The target is BrxF, a P-loop-containing protein of the BREX-3 system in Sporosarcina, or possibly one domain of it. The site combines a helical stretch at the start of the chain with strand and loop residues near its end. The binder is a 126-residue nanobody, numbered sequentially rather than by an antibody scheme.

Target sequence: MQFIIELKNIIPDLKKRYFKQVFIHEHKSGNTVKNYSSECNIPYLNLNLELAKLLQGIQINRRPYKIADYLNQRLNAMTEEIICLDYFELLFEPSLQINPFDLFENISKNKTLIIAWRGNIHDGHFIQAEPGHPEYRVYPTDDALVIK

Starting nanobody: QVQLVESGGGSVQAGGSLRLSCAASGNLSDFGTVGWFRQAPGKEREGVAALDTDDGSTYYADSVKGRFTVSLDNAKNTVYLQMNSLKPEDTALYYCAAMNIITKSGPFKISWYNYWGQGTQVTVSA

In silico complex, binder last:
């Protein structure tokens, strides 16, 4: 309830930034970004599902260029200027050698991205998975806008 | 709904010090950013200091750098503004404020702060 109002209040400022992205810290069962997309009639993409479809259609490799090119082309081809993104754990697969935050940052030059982050945030870092997990990664939040 | 209450304002001669406190009814560490703003008569409200509750980073307006210090005491659920070397131009109504947003690039956008105190007066005489 309050979140939809807060997000609407920052969208105008977000559109003025060079990197037009905001990360929404979702609790494990949260659907804040999904609910916002439904209420405001904004496109919502489950990136794990998008990537699963891509991988099924291509018998070859998971090279970083192909996945990054796909997502760039997919999102930039949409006529909508604001897009909600959710569920992108597949991007942390080690063999892909992709930094999802760099990927989103680049796309956000042209599209306004509202991104559901379902990992941890601690001491100025996005934290994917736990120590010892093959997908464990730590990324600084840096200039990113984060709503807790 | 979280309520913010400032205290510690008063009158002091130039060169003096004051410490403002901001108590909250909810847990301050659950916000992204807590900050201090001020408004002098006839002027627009301006950012003074802010603190990122996630990594502890602090931000200051150029006019107060080196003189003011913002800090958070999680045990007391209170944010402080220590004001040293006060000047007459520091005279203003000082507000505590909070927002759910974490940002490293200019955390003083007033429209992003959703929680505000009523303010406490600071008067600095020459």
């Amino acid at each position: 309830m309050q979140f939809i109002i807060e997000l609407k209040n920052i969208i105008p400022d977000l559109k003025k930034r060079y990197f037009k992205q905001v990360f929404i810290h979702e609790h494990k069962s949260g659907n804040t970004v999904k609910n916002y997309s439904s209420e405001c009639n904004i496109p919502y993409l489950n990136l794990n599902l998008e990537l699963a479809k891509l991988l099924q259609g291509i018998q070859i490799n998971r090279r970083p260029y192909k996945i990054a090119d796909y997502l760039n082309q997919r999102l930039n081809a949409m006529t909508e200027e604001i897009i909600c993104l959710d569920y992108f754990e597949l991007l942390f697969e080690p063999s892909l050698q992709i930094n999802p935050f760099d990927l989103f940052e680049n796309i956000s030059k042209n599209k306004t991205l509202i991104i559901a982050w379902r990992g941890n945030i601690h001491d100025g870092h996005f934290i994917q998975a736990e120590p010892g997990h093959p997908e464990y990664r730590v990324y600084p939040t840096d200039d990113a806008l984060v709503i807790k | 709904q979280v309520q913010l209450v400032e205290s510690g304002g008063g009158s002091v001669q130039a060169g003096g010090s004051l410490r403002l406190s901001c108590a909250a009814s909810g847990n301050l560490s659950d916000f992204g950013t807590v900050g201090w703003f001020r408004q002098a008569p006839g002027k627009e409200r301006e950012g003074v200091a802010a603190l990122d509750t996630d990594d502890g980073s602090t931000y200051y307006a150029d006019s107060v750098k080196g003189r003011f210090t913002v800090s958070l005491d999680n045990a007391k659920n209170t944010v402080y503004l220590q004001m040293n070397s006060l000047k007459p131009e520091d005279t203003a109504l000082y507000y505590c404020a909070a927002m759910n947003i974490i940002t490293k690039s200019g955390p003083f956008k007033i429209s992003w702060y959703n929680y505000w105190g009523q303010g406490t007066q600071v008067t600095v005489s020459a």

Every structure and outcome here is a computational prediction, with nothing measured. Each round mutates the reference, meaning the best design so far.

Round 1. Should N100Q+K104D+S105I be avoided?

Result: Yes, predicted binding drops sharply. In the reference, these CDR3 residues reach across the site: N100 hydrogen bonds to target E6 and K148, K104 rests against target D142, and S105 hydrogen bonds to target R17. The variant has no reliable pose. Putting acid beside acid and removing a hydroxyl could both contribute.

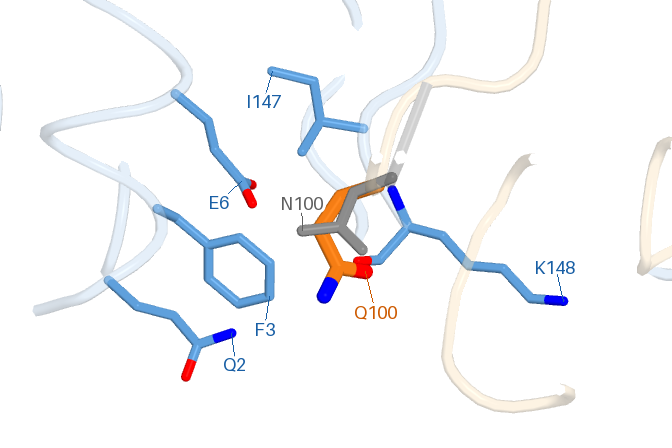
N100Q near target E6 and K148, with the old side chain gray, the new one orange and target residues blue. Throughout, dashed lines are the polar contacts of just the one model drawn; the discussion ignores those that don't recur across predictions.

Round 2. Is F31M+D54H+N100S affinity-enhancing, affinity-reducing or affinity-neutral?

Result: Strongly affinity-reducing, by prediction. All three CDRs change. Originally, F31's backbone bonds to target K148, D54 bonds to the backbone of target D123 and G124, and N100 holds target E6 and K148. No convincing complex emerges, so the responsible mutation is unclear.

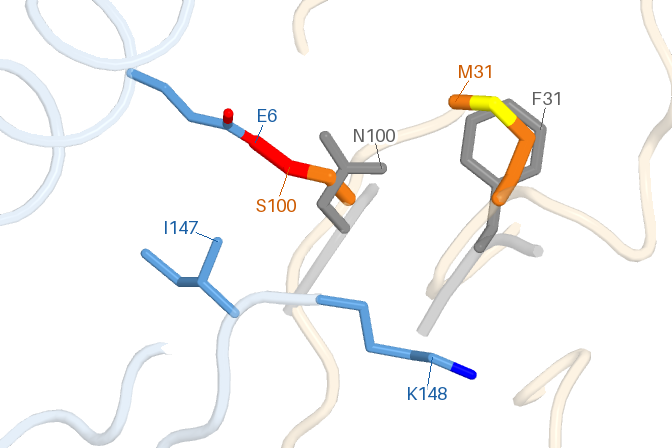
N100S and F31M with target E6, I147 and K148.

Round 3. Is D30S+I102D a gain, a loss or neutral for binding?

Result: A large predicted loss. D30 in CDR1 only grazes target K148, but I102 in CDR3 lies against it and pairs backbones with target V146. The variant's placement is uncertain. A charged aspartate may be a poor substitute for that hydrophobic packing.

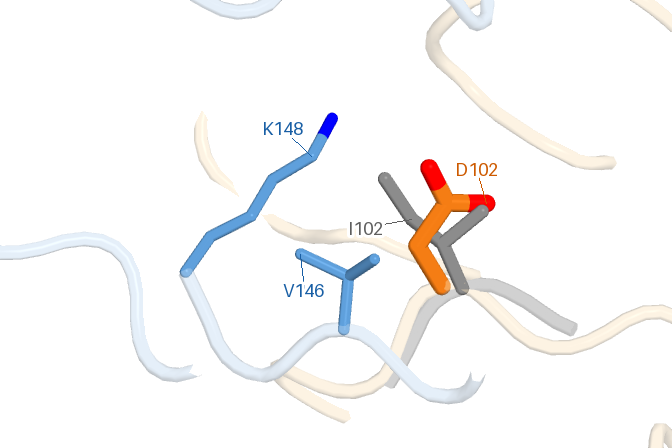
I102D beside target V146 and K148.

Round 4. Does D54S+N100S hold the target more tightly?

Result: Seemingly not; its predicted grip loosens. S100 keeps both of the asparagine's bonds. In CDR2, S54 trades the aspartate's packing and bonds to the target's D123–G124 loop for a backbone pairing with D123. Binder F31 also loses its bond to target K148, suggesting that the effects spread between loops.

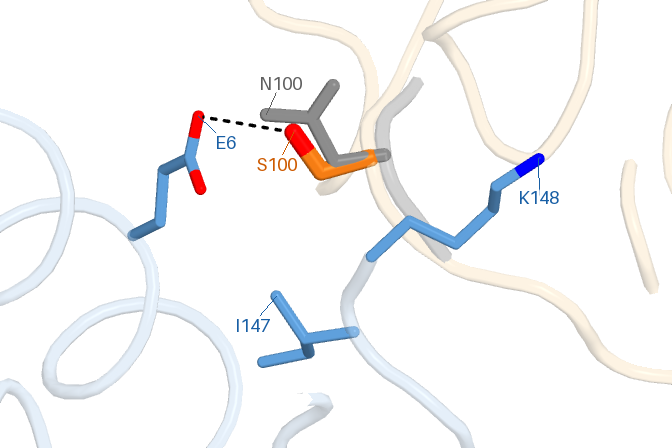
N100S with target E6, I147 and K148.

Round 5. Does binding drop with D54E+W112Q+N114L?

Result: Yes, steeply in the prediction. In CDR3, W112 normally covers target I10, D13 and L145 and hydrogen bonds to D13, while N114 bonds to target E6. Glutamine lacks the ring's broad surface, leucine cannot make that bond, and E54 lengthens the acid facing target D123. Any of these might explain the lack of a dependable pose.

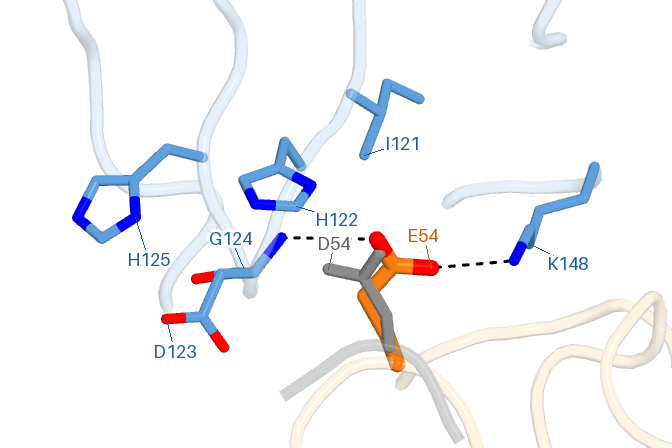
D54E near target residues I121 to H125 and K148.

Round 6. What does D52R+S105T do to affinity?

Result: It raises predicted affinity, and this variant becomes the reference. D52 in CDR2 has no lasting contact, whereas the longer R52 hydrogen bonds to target T141. A positive charge plausibly also suits the acidic target residues D142 and D143. T105 retains a hydroxyl and the bond to target R17. Elsewhere, binder I102 gains packing against target V146, and D54 now bonds to target D123 through its own backbone. Neither mutation is tested alone.

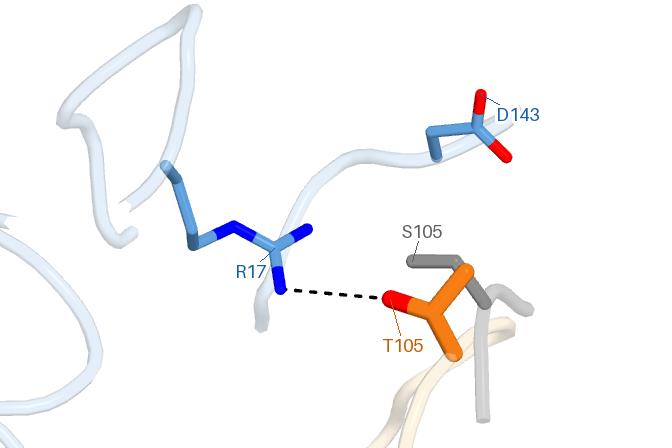
S105T with target R17 and D143.

Round 7. Should S29E+W112I be avoided?

Result: Yes, modelled binding falls a long way, leaving no trustworthy pose. S29 in CDR1 uses its backbone to reach target K148, while W112 both packs and donates a hydrogen bond. Isoleucine is hydrophobic but smaller, and cannot make that bond to target D13. This echoes round 5, though E29 could share the blame.

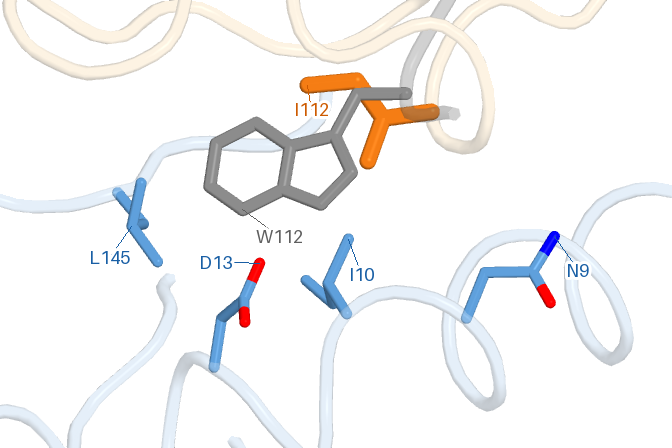
W112I with target N9, I10, D13 and L145.

Round 8. Does D30Y+F31I enhance affinity, reduce it or leave it alone?

Result: It reduces predicted affinity. Y30 finds new packing against target H27, and binder N114 settles against target E6. However, I31 only brushes target K148, and both its backbone bond and that of binder S29 disappear. The added packing apparently fails to repay CDR1's lost anchoring.

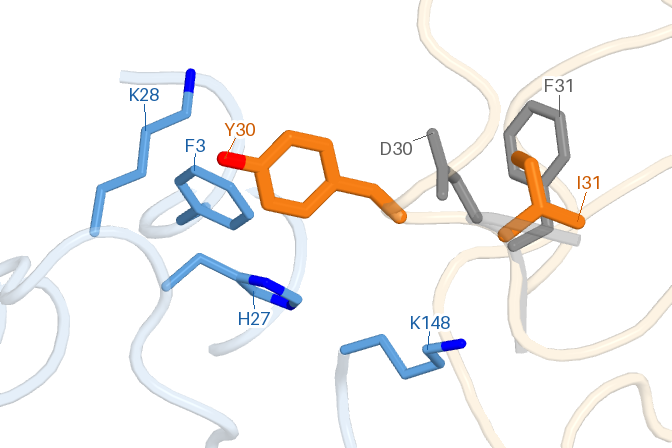
D30Y and F31I with target F3, H27, K28 and K148.

Round 9. Gain, loss or neutral: where does I101L+I102L+K104E fall?

Result: A heavy computed loss, with no clear pose. In the reference, I101 lightly touches target I10 and L145 to I147, I102 packs against target V146 and K148, and K104 now lies against target D143. The leucines preserve hydrophobicity but alter shape, while E104 may repel the acidic loop.

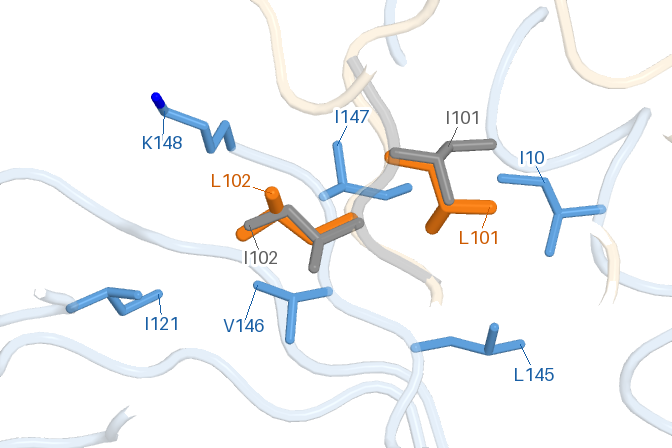
I102L and I101L with target I10, I121 and L145 to K148.

Round 10. Does F31R+G32S grip more tightly?

Result: Seemingly not; the predicted grip is far weaker. F31 bonds to target K148 through its backbone, and G32 just reaches the same residue. Arginine brings positive charge near that lysine, and serine may restrict CDR1's shape. Without a credible pose, both explanations are tentative.

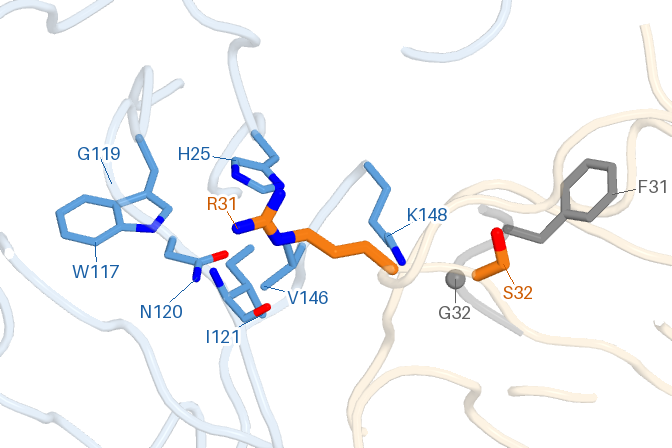
F31R and G32S laid onto the reference pose, near target W117, I121, V146 and K148.

Round 11. Does binding drop with S29A+G106D+N114T?

Result: No, it is predicted to climb, and all three mutations carry forward into the new reference. G106 in CDR3 has no stable contact, but D106 forms a salt bridge with target R17. A29 keeps the backbone bond to target K148, which needs no hydroxyl. T114 gives up the bond to target E6, while binder Y115 gains one to target Q2 and T105 packs against target D143. The salt bridge is an appealing explanation, but it is not isolated.

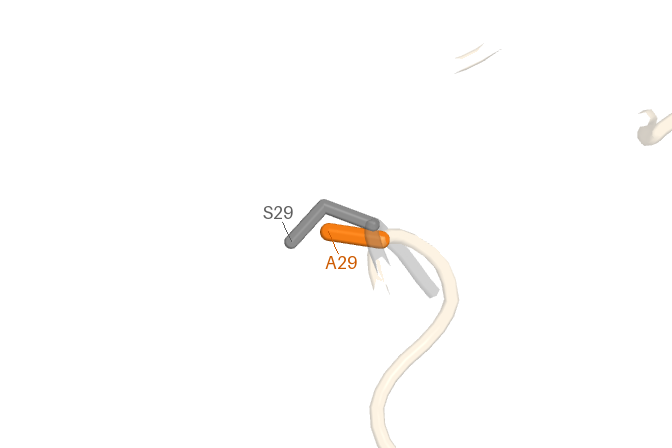
S29A, with no target residue close enough to be drawn.

Round 12. How does N100D+I101L affect affinity?

Result: It lowers predicted affinity greatly, and no firm pose remains. N100's amide can donate a hydrogen bond to target E6, whereas aspartate would face it with a like charge. L101 also reshapes a light contact with target I10, V146 and I147, so charge may not be the whole story.

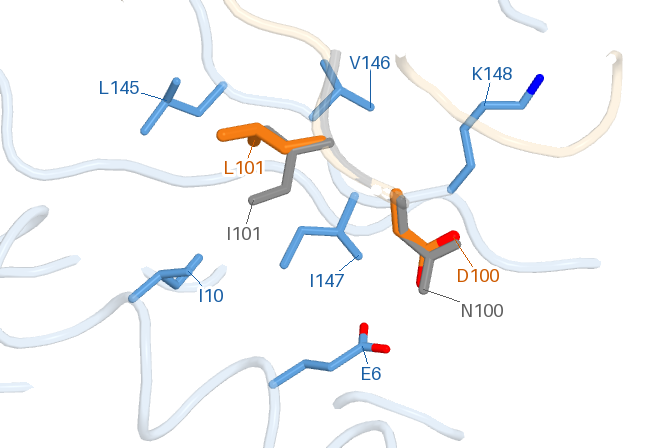
N100D and I101L laid onto the reference pose, with target E6, I10 and L145 to K148.

Round 13. Should T53V+I102M be avoided?

Result: Not necessarily; it is predicted to be neutral, and the reference stays. V53 in CDR2 loses threonine's faint touch on target K148. M102 preserves isoleucine's backbone pairing and packing, and also reaches target I121. A flexible hydrophobic side chain seems to fit here, with no net benefit for the pair.

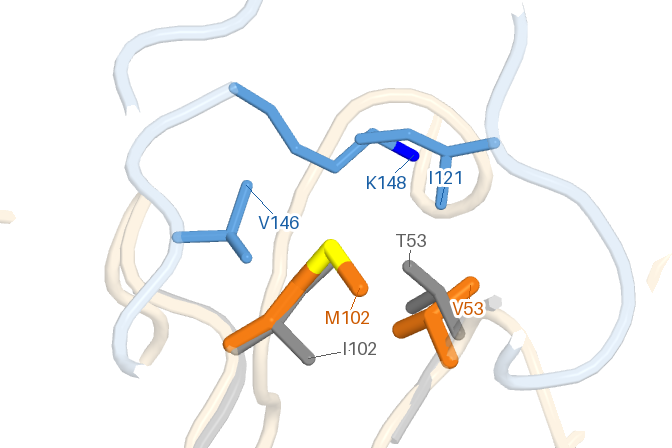
I102M and T53V with target I121, V146 and K148.

Round 14. Is T53P+D54A affinity-enhancing, affinity-reducing or affinity-neutral?

Result: Strongly affinity-reducing in the model. T53 hardly meets the target, but its neighbour D54 pairs backbones with target D123. Proline could distort that stretch of CDR2, and alanine removes the carboxylate. The variant cannot be placed with confidence, leaving the cause open.

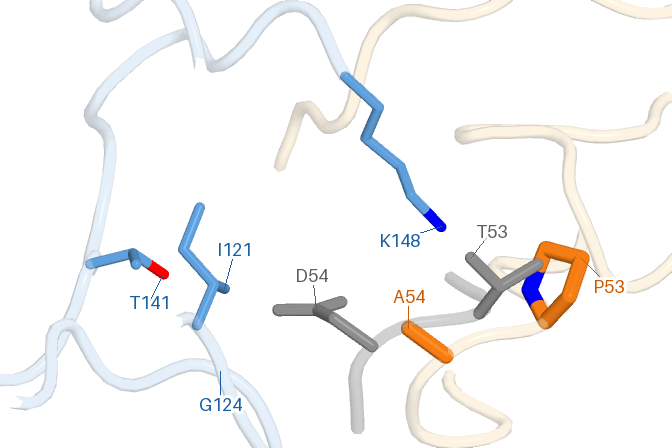
D54A and T53P with target I121, G124, T141 and K148.

Round 15. Is F31H+N100T+I101V a gain, a loss or neutral?

Result: A predicted loss. T100 keeps the bonds to target E6 and K148, and V101 packs more firmly against target I10. Yet H31 loses the backbone bond to target K148, and binder Y115 lets go of target Q2. As in round 8, replacing F31 accompanies weaker CDR1 anchoring.

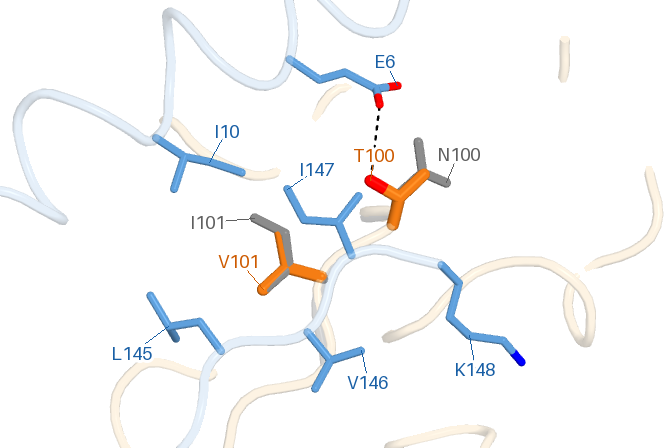
N100T and I101V with target E6, I10 and L145 to K148.

The best design comes from round 11 and carries S29A+D52R+S105T+G106D+N114T. It is predicted to bind far better than the starting nanobody, with moderate confidence in its interface.

Final nanobody: QVQLVESGGGSVQAGGSLRLSCAASGNLADFGTVGWFRQAPGKEREGVAALRTDDGSTYYADSVKGRFTVSLDNAKNTVYLQMNSLKPEDTALYYCAAMNIITKTDPFKISWYTYWGQGTQVTVSA

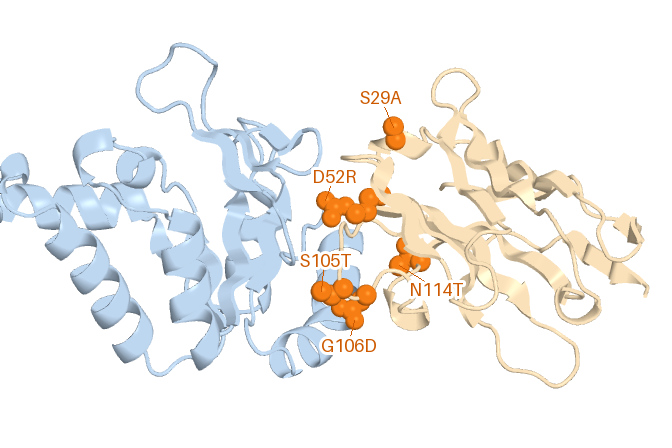
The final complex, with the target pale blue, the binder pale orange and side chains that differ from the start as orange spheres.

The predictions favor a binder that holds the target's tail through backbone bonds: binder positions 29, 31 and 100 to K148, and 102 to V146. Alanine suffices at 29, while F31 and N100 are best kept. Position 102 suits isoleucine or methionine, and W112 supplies a broad ring over target I10, D13 and L145.

Around that core, the favored binder side chains complement the target's polar groups. R52 reaches target T141, T105 and D106 meet R17, K109 pairs with D13, and Y115 bonds to Q2. Binder D54 and D55 sit at the target's D123–G124 loop.

The predictions discourage acids at binder positions 100, 102 and 104, smaller residues at 112, replacing D54, and proline at 53. Because every mutation is tested in combination, these preferences remain inferences.